The target is a cyclic nucleotide-binding domain-containing protein from Actinomycetes.

Target sequence: MAEILDSLDPQDAKRVLAAGTRLTLPQGWSPIGEGTPADKAYLILEGEVSVRRHGEEVARLGAGNVVGESAIVNHTLRSASVVSLTPLKVVHFTSEQLERLADDVPAFGEALRSAAAERIEG

Starting binder sequence: DDELEEELKAIAESLEELVELLEELKEDDPDDEELDDYLFMAKDMLSQLKYKIERGRPSEEQLRRAATQYSKAKSFRDRYQ

All structures and binding outcomes here are computational predictions, not experimental observations.

The first mutant was Q69→N, in the binder's third helix, where glutamine packed against target W29 and S30 and hydrogen-bonded to the S30 backbone. The change was predicted to be neutral for binding, so the starting design remained the incumbent. Asparagine kept that bond and the W29 contact, suggesting that a shorter amide could do the same job. The packing on S30 went, as did a bond from binder K52 to the target E34 backbone.

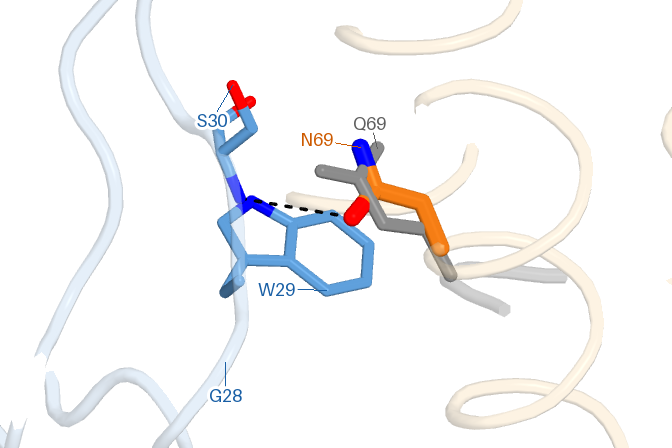
Binder Q69→N beside target G28, W29 and S30, with the old side chain in gray, the new one in orange and target residues in blue. Here and below, any dashes link polar atoms that lie close in one sampled model; some don't hold up in repeat predictions, and the text doesn't count them.

Y38→S, in the second helix, replaced a tyrosine that only grazed target P26. In predicted binding, it was a step backward from the incumbent. The mutant could not be placed on the target with confidence, and so faint an original contact does little to explain the loss.

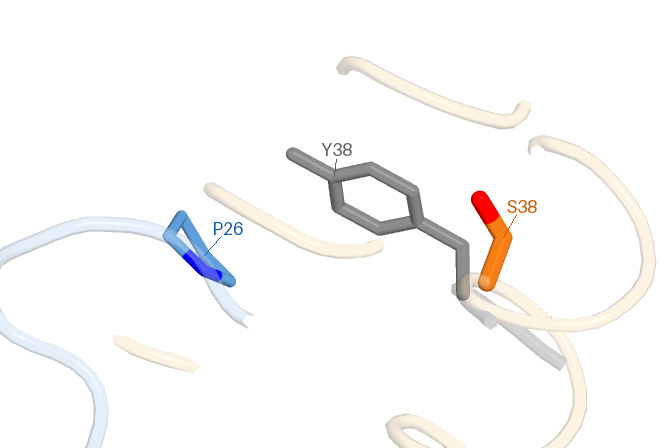
Binder Y38→S with target P26.

R65→Y removed a third-helix arginine that lay against target S30, near the like charge of target R52. Against the incumbent, computed binding came out worse, and no reliable binding arrangement emerged. Any relief from charge repulsion may have been outweighed by the difficulty of fitting a rigid ring beside S30.

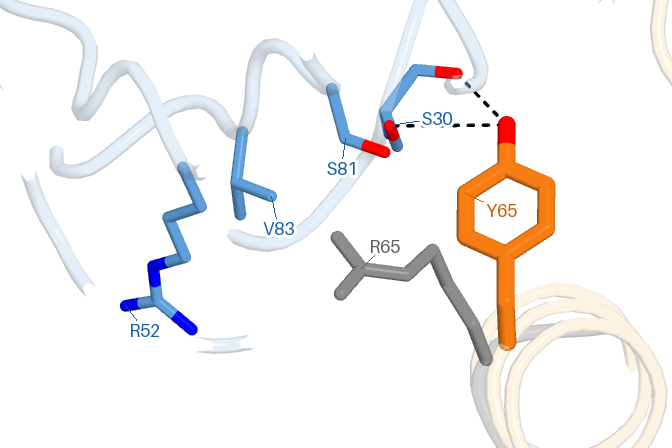
Binder R65→Y with target S30, R52, S81 and V83.

R65→Q put a neutral amide in place of the same arginine next to target S30 and R52. The prediction was that it did essentially nothing to binding, and it was not kept. Glutamine packed on S30 and hydrogen-bonded to it. A flexible polar chain apparently sufficed, and removing the like-charge pairing brought no evident reward.

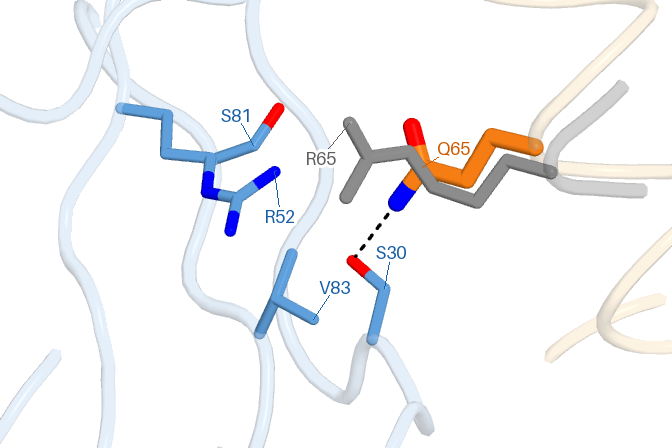
Binder R65→Q with target S30, R52, S81 and V83.

Y51→W exchanged a second-helix ring that rested on target T36 and P37. For modelled binding, the change was inconsequential, and tyrosine stayed. Tryptophan retained P37 but not T36, while binder Q48 lost its bond to the target G33 backbone. Either aromatic face could plausibly cover the proline.

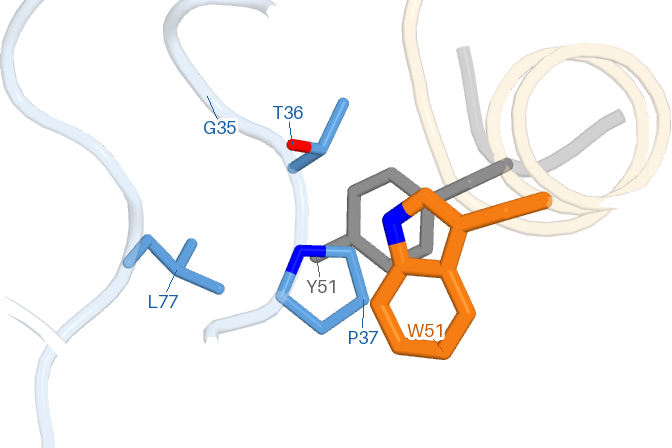
Binder Y51→W with target G35, T36, P37 and L77.

K72→Q altered a third-helix lysine that hydrogen-bonded to the target Q27 backbone and lay along G28 and W29. It was predicted to be neutral, leaving the incumbent in place. Glutamine preserved the bond but gave up the packing, and binder R65 picked up target V83. The position seemed to need a hydrogen-bond donor more than a positive charge.

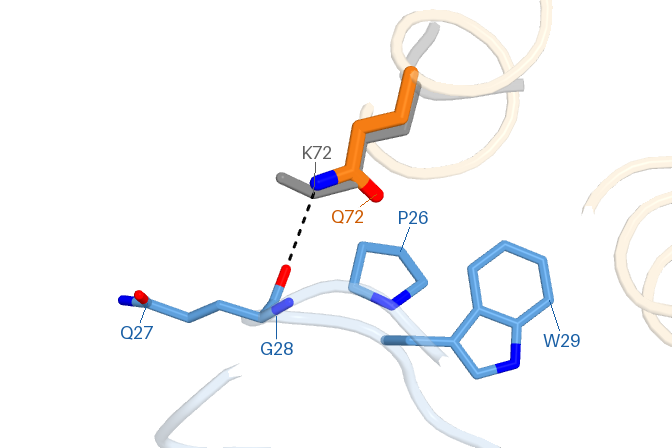
Binder K72→Q with target P26, Q27, G28 and W29.

Y51→R substituted a charged chain for the tyrosine on target T36 and P37. In terms of predicted binding, this fell behind the incumbent, and the complex had no dependable geometry. Since tryptophan had been tolerated, the likely requirement was a broad, largely nonpolar ring against the proline.

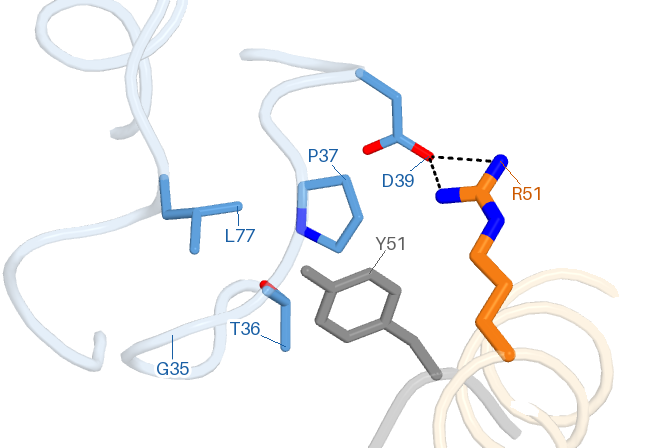
Binder Y51→R with target G35, T36, P37, D39 and L77.

M45→S shortened a second-helix methionine that packed on target W29. Compared with the incumbent, computed binding was far better, and this mutant became the new incumbent. Serine hardly reached W29, but binder R65 now hydrogen-bonded to target S30, including its backbone. Binder K52 lost its bond to the target E34 backbone, and binder Q69 its packing on S30. Methionine may have crowded W29, so that removing it let the target loop settle against the third helix.

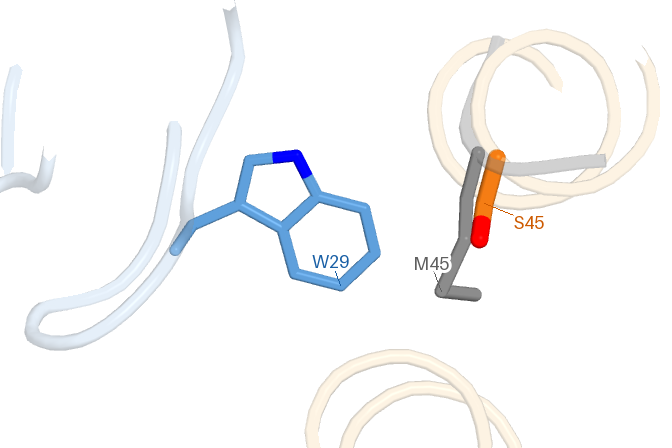
Binder M45→S with target W29.

With S45 in place, M41→I changed a second-helix methionine that contacted target L25, P26 and W29. The predicted call was a sharp reduction in binding. Isoleucine touched the same residues, and binder D37 and F40 even gained packing, but binder R65 and Q69 both lost their bonds to the target S30 backbone. A stiffer, β-branched side chain may have shifted how the binder sat on the loop.

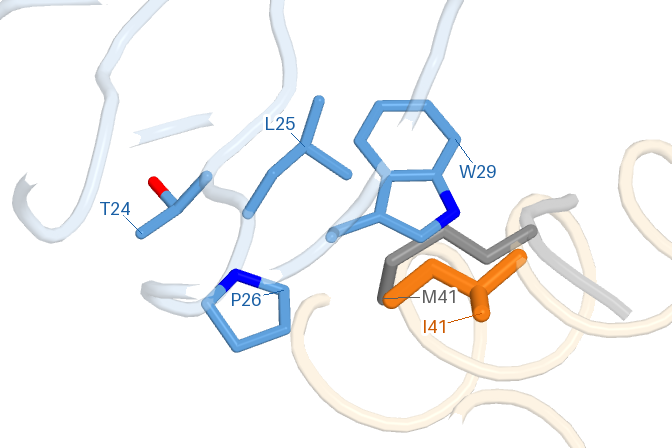
Binder M41→I with target T24, L25, P26 and W29.

K72→Y replaced the lysine that bonded to the target Q27 backbone and packed on G28 and W29. For predicted binding, it was very harmful. Tyrosine merely brushed those residues, and binder D37 lost its packing on target L23. Glutamine had earlier shed the packing without penalty, so the missing backbone bond or the ring's bulk was the likelier cause.

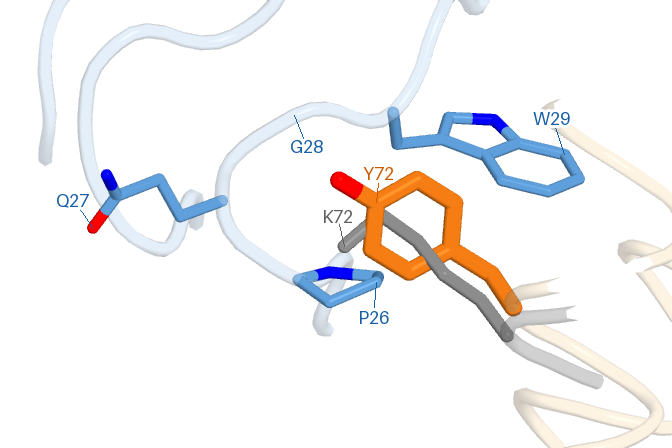
Binder K72→Y with target P26, Q27, G28 and W29.

Q48→N trimmed a second-helix glutamine that, in this incumbent, made only light contact with target P31, I32, G33, T36 and K40. The change was computed to be strongly unfavorable for binding. Asparagine packed on T36, while binder R65 lost its bond to the target S30 backbone. Glutamine had bonded to the P31 and G33 backbone in the starting design, so its reach may have mattered, though the light contacts here leave that uncertain.

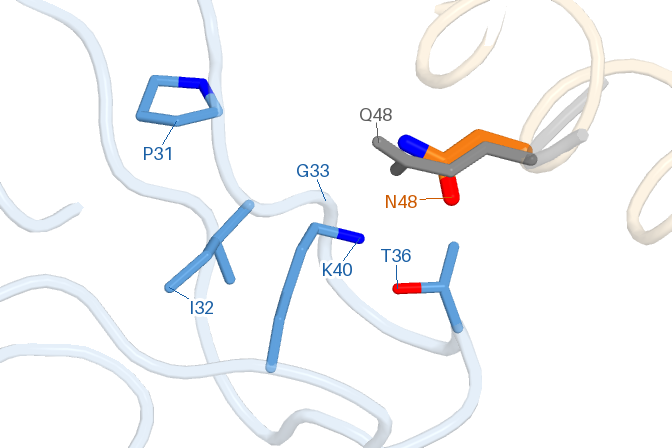
Binder Q48→N with target P31, I32, G33, T36 and K40.

Q69→Y put a ring where glutamine packed on target W29 and bonded to the S30 backbone. In modelled binding, it was a large step backward from the incumbent, with no trustworthy placement on the target. Tyrosine was probably too bulky, and its hydroxyl too far out, to stand in for the amide.

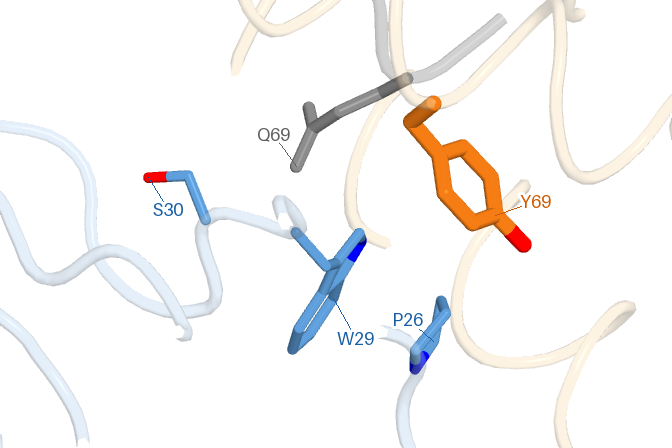
Binder Q69→Y with target P26, W29 and S30.

D37→V swapped out a second-helix aspartate that packed on target L23 and hydrogen-bonded to the T24 backbone. Relative to the incumbent, predicted binding was far worse, and the mutant's position on the target was unresolved. Valine's side chain cannot hydrogen-bond, so it presumably left this target strand without a polar anchor.

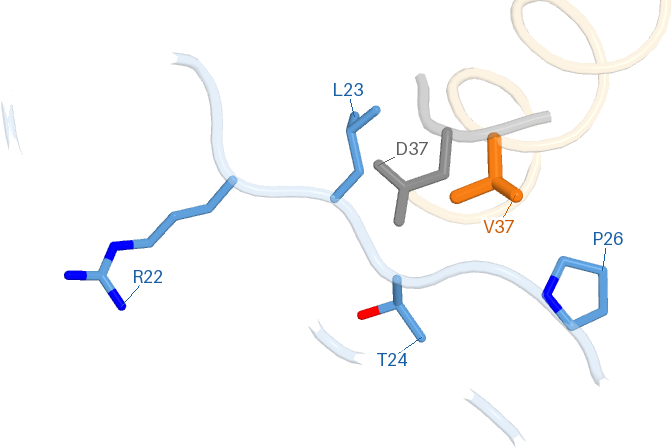
Binder D37→V with target R22, L23, T24 and P26.

Q69→F offered a wholly nonpolar ring in place of the glutamine at target W29 and S30. The prediction was greatly reduced binding. Phenylalanine packed on W29 but made no bond to S30, and binder R65 lost its hold on S30 altogether. New packing by binder D37, F40 and D44 did not compensate. As with tyrosine, a ring here seemed incompatible with the polar contacts to the loop.

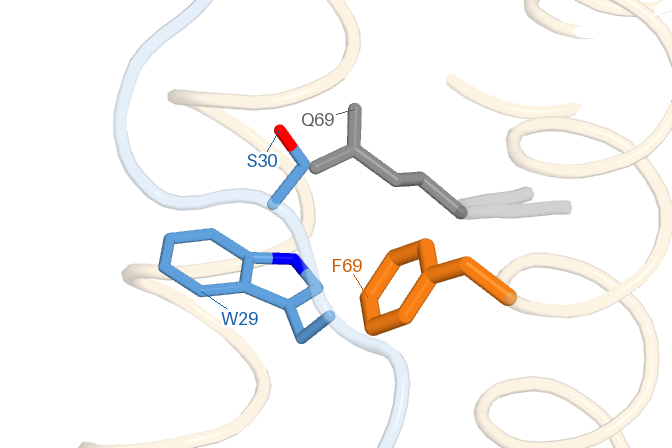
Binder Q69→F with target W29 and S30.

F40→L reduced a second-helix ring that lay against target L23 and H92. For computed binding, this was severely harmful. Leucine still met both residues, yet binder R65 lost its hydrogen bonds to target S30. The local contacts do not explain the drop, although the flat ring may have helped set the binder's orientation.

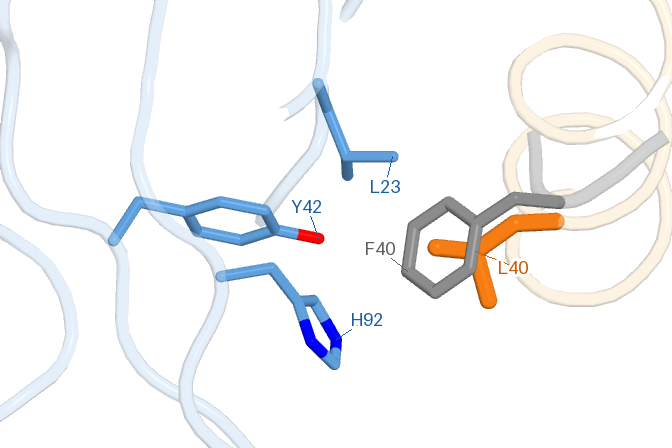
Binder F40→L with target L23, Y42 and H92.

R65→S cut back the arginine that by now both packed on and hydrogen-bonded to target S30. It was predicted to be unfavorable for binding. Serine scarcely touched S30, though binder Q48 gained a bond to that backbone and binder K72 traded packing on target G28 for P26. Together with the glutamine and tyrosine mutants, this suggested that position 65 needed length and flexibility as well as polarity.

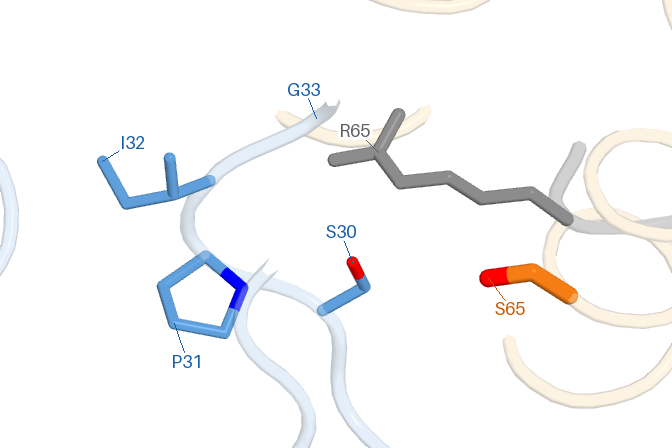
Binder R65→S with target S30, P31, I32 and G33.

Q69→N was tried again, now alongside S45, with the glutamine packed on target W29 and bonded to the S30 backbone. In predicted binding, it was an improvement over the incumbent and took its place. Asparagine kept both interactions, and new packing appeared between binder Y38 and target P26, binder R65 and target G33, and binder A73 and target W29. The shorter amide may have drawn the binder closer, a move that M45 had perhaps obstructed when the same change was neutral.

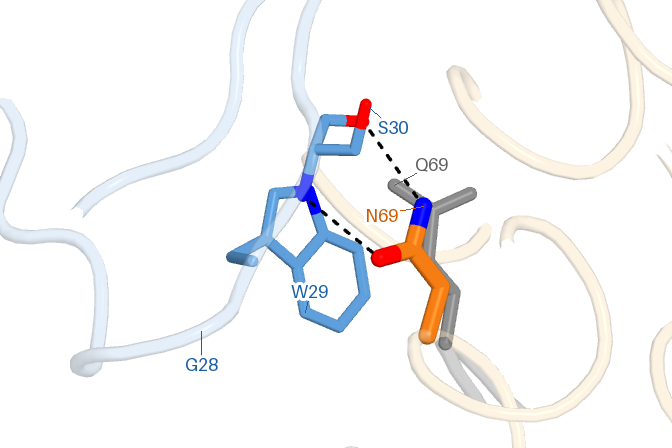
Binder Q69→N with target G28, W29 and S30.

M41→I was repeated with both S45 and N69 present, again replacing the methionine on target L25, P26 and W29. Against the incumbent, modelled binding was far worse. Isoleucine lost P26, binder Q48 lost its packing on target T36, and binder R65 lost its packing and backbone bond at target S30. That bond disappeared in both backgrounds, supporting the idea that methionine's flexible, unbranched shape helped seat the loop.

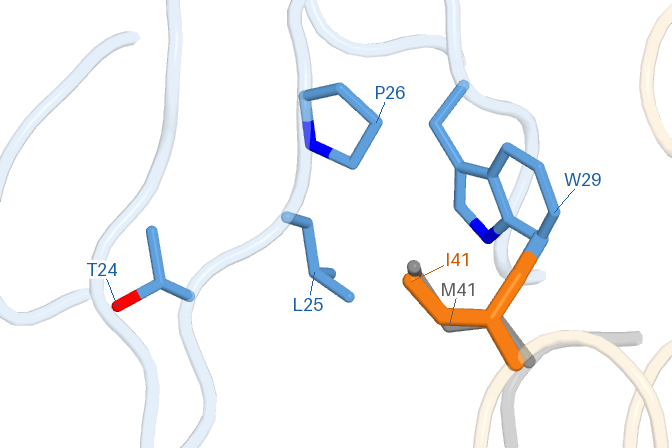
Binder M41→I with target T24, L25, P26 and W29.

The best design overall carried M45→S and Q69→N. It was predicted to bind far better than the starting design, and its interface was modelled with confidence.

Final binder sequence: DDELEEELKAIAESLEELVELLEELKEDDPDDEELDDYLFMAKDSLSQLKYKIERGRPSEEQLRRAATNYSKAKSFRDRYQ

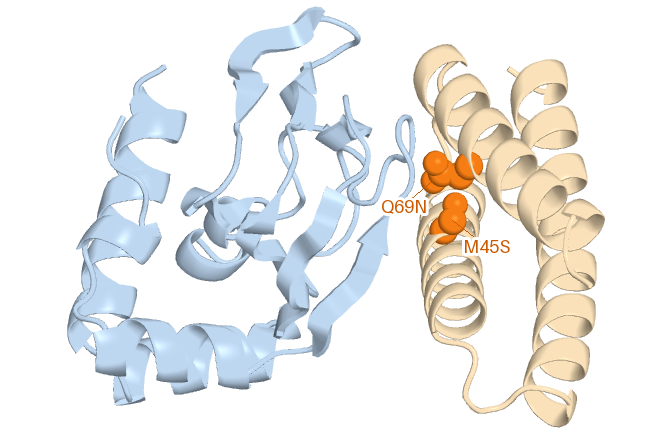
The whole final complex, with the target in pale blue, the binder in pale orange and the side chains that differ from the start as orange spheres.

On this target, the predictions favor a binder that fits closely around W29 and hydrogen-bonds to the surrounding loop backbone. On the binder's second helix, that means a flexible methionine at 41 against target L25, P26 and W29, and a small residue such as serine at 45. On the third, it means a long polar chain at 65 and a short amide at 69, both directed at target S30, with a flexible donor at 72 for the target Q27 backbone.

Around that center, they favor keeping binder D37 for the target T24 backbone, F40 against target L23 and H92, Y38 beside target P26, and Q48 within reach of target P31 and G33. Binder position 51 suits an aromatic ring over target P37. Binder D44 retained its salt bridge to target K40, but its importance was never tested.

The changes to avoid are rings at binder positions 65, 69 and 72, isoleucine at 41, valine at 37, arginine at 51, and shortening at 38, 40, 48 or, as far as serine, 65. Extra packing did not rescue predicted binding when the bonds to target S30 were lost, and a change that was neutral in one background became useful once there was more room beside target W29.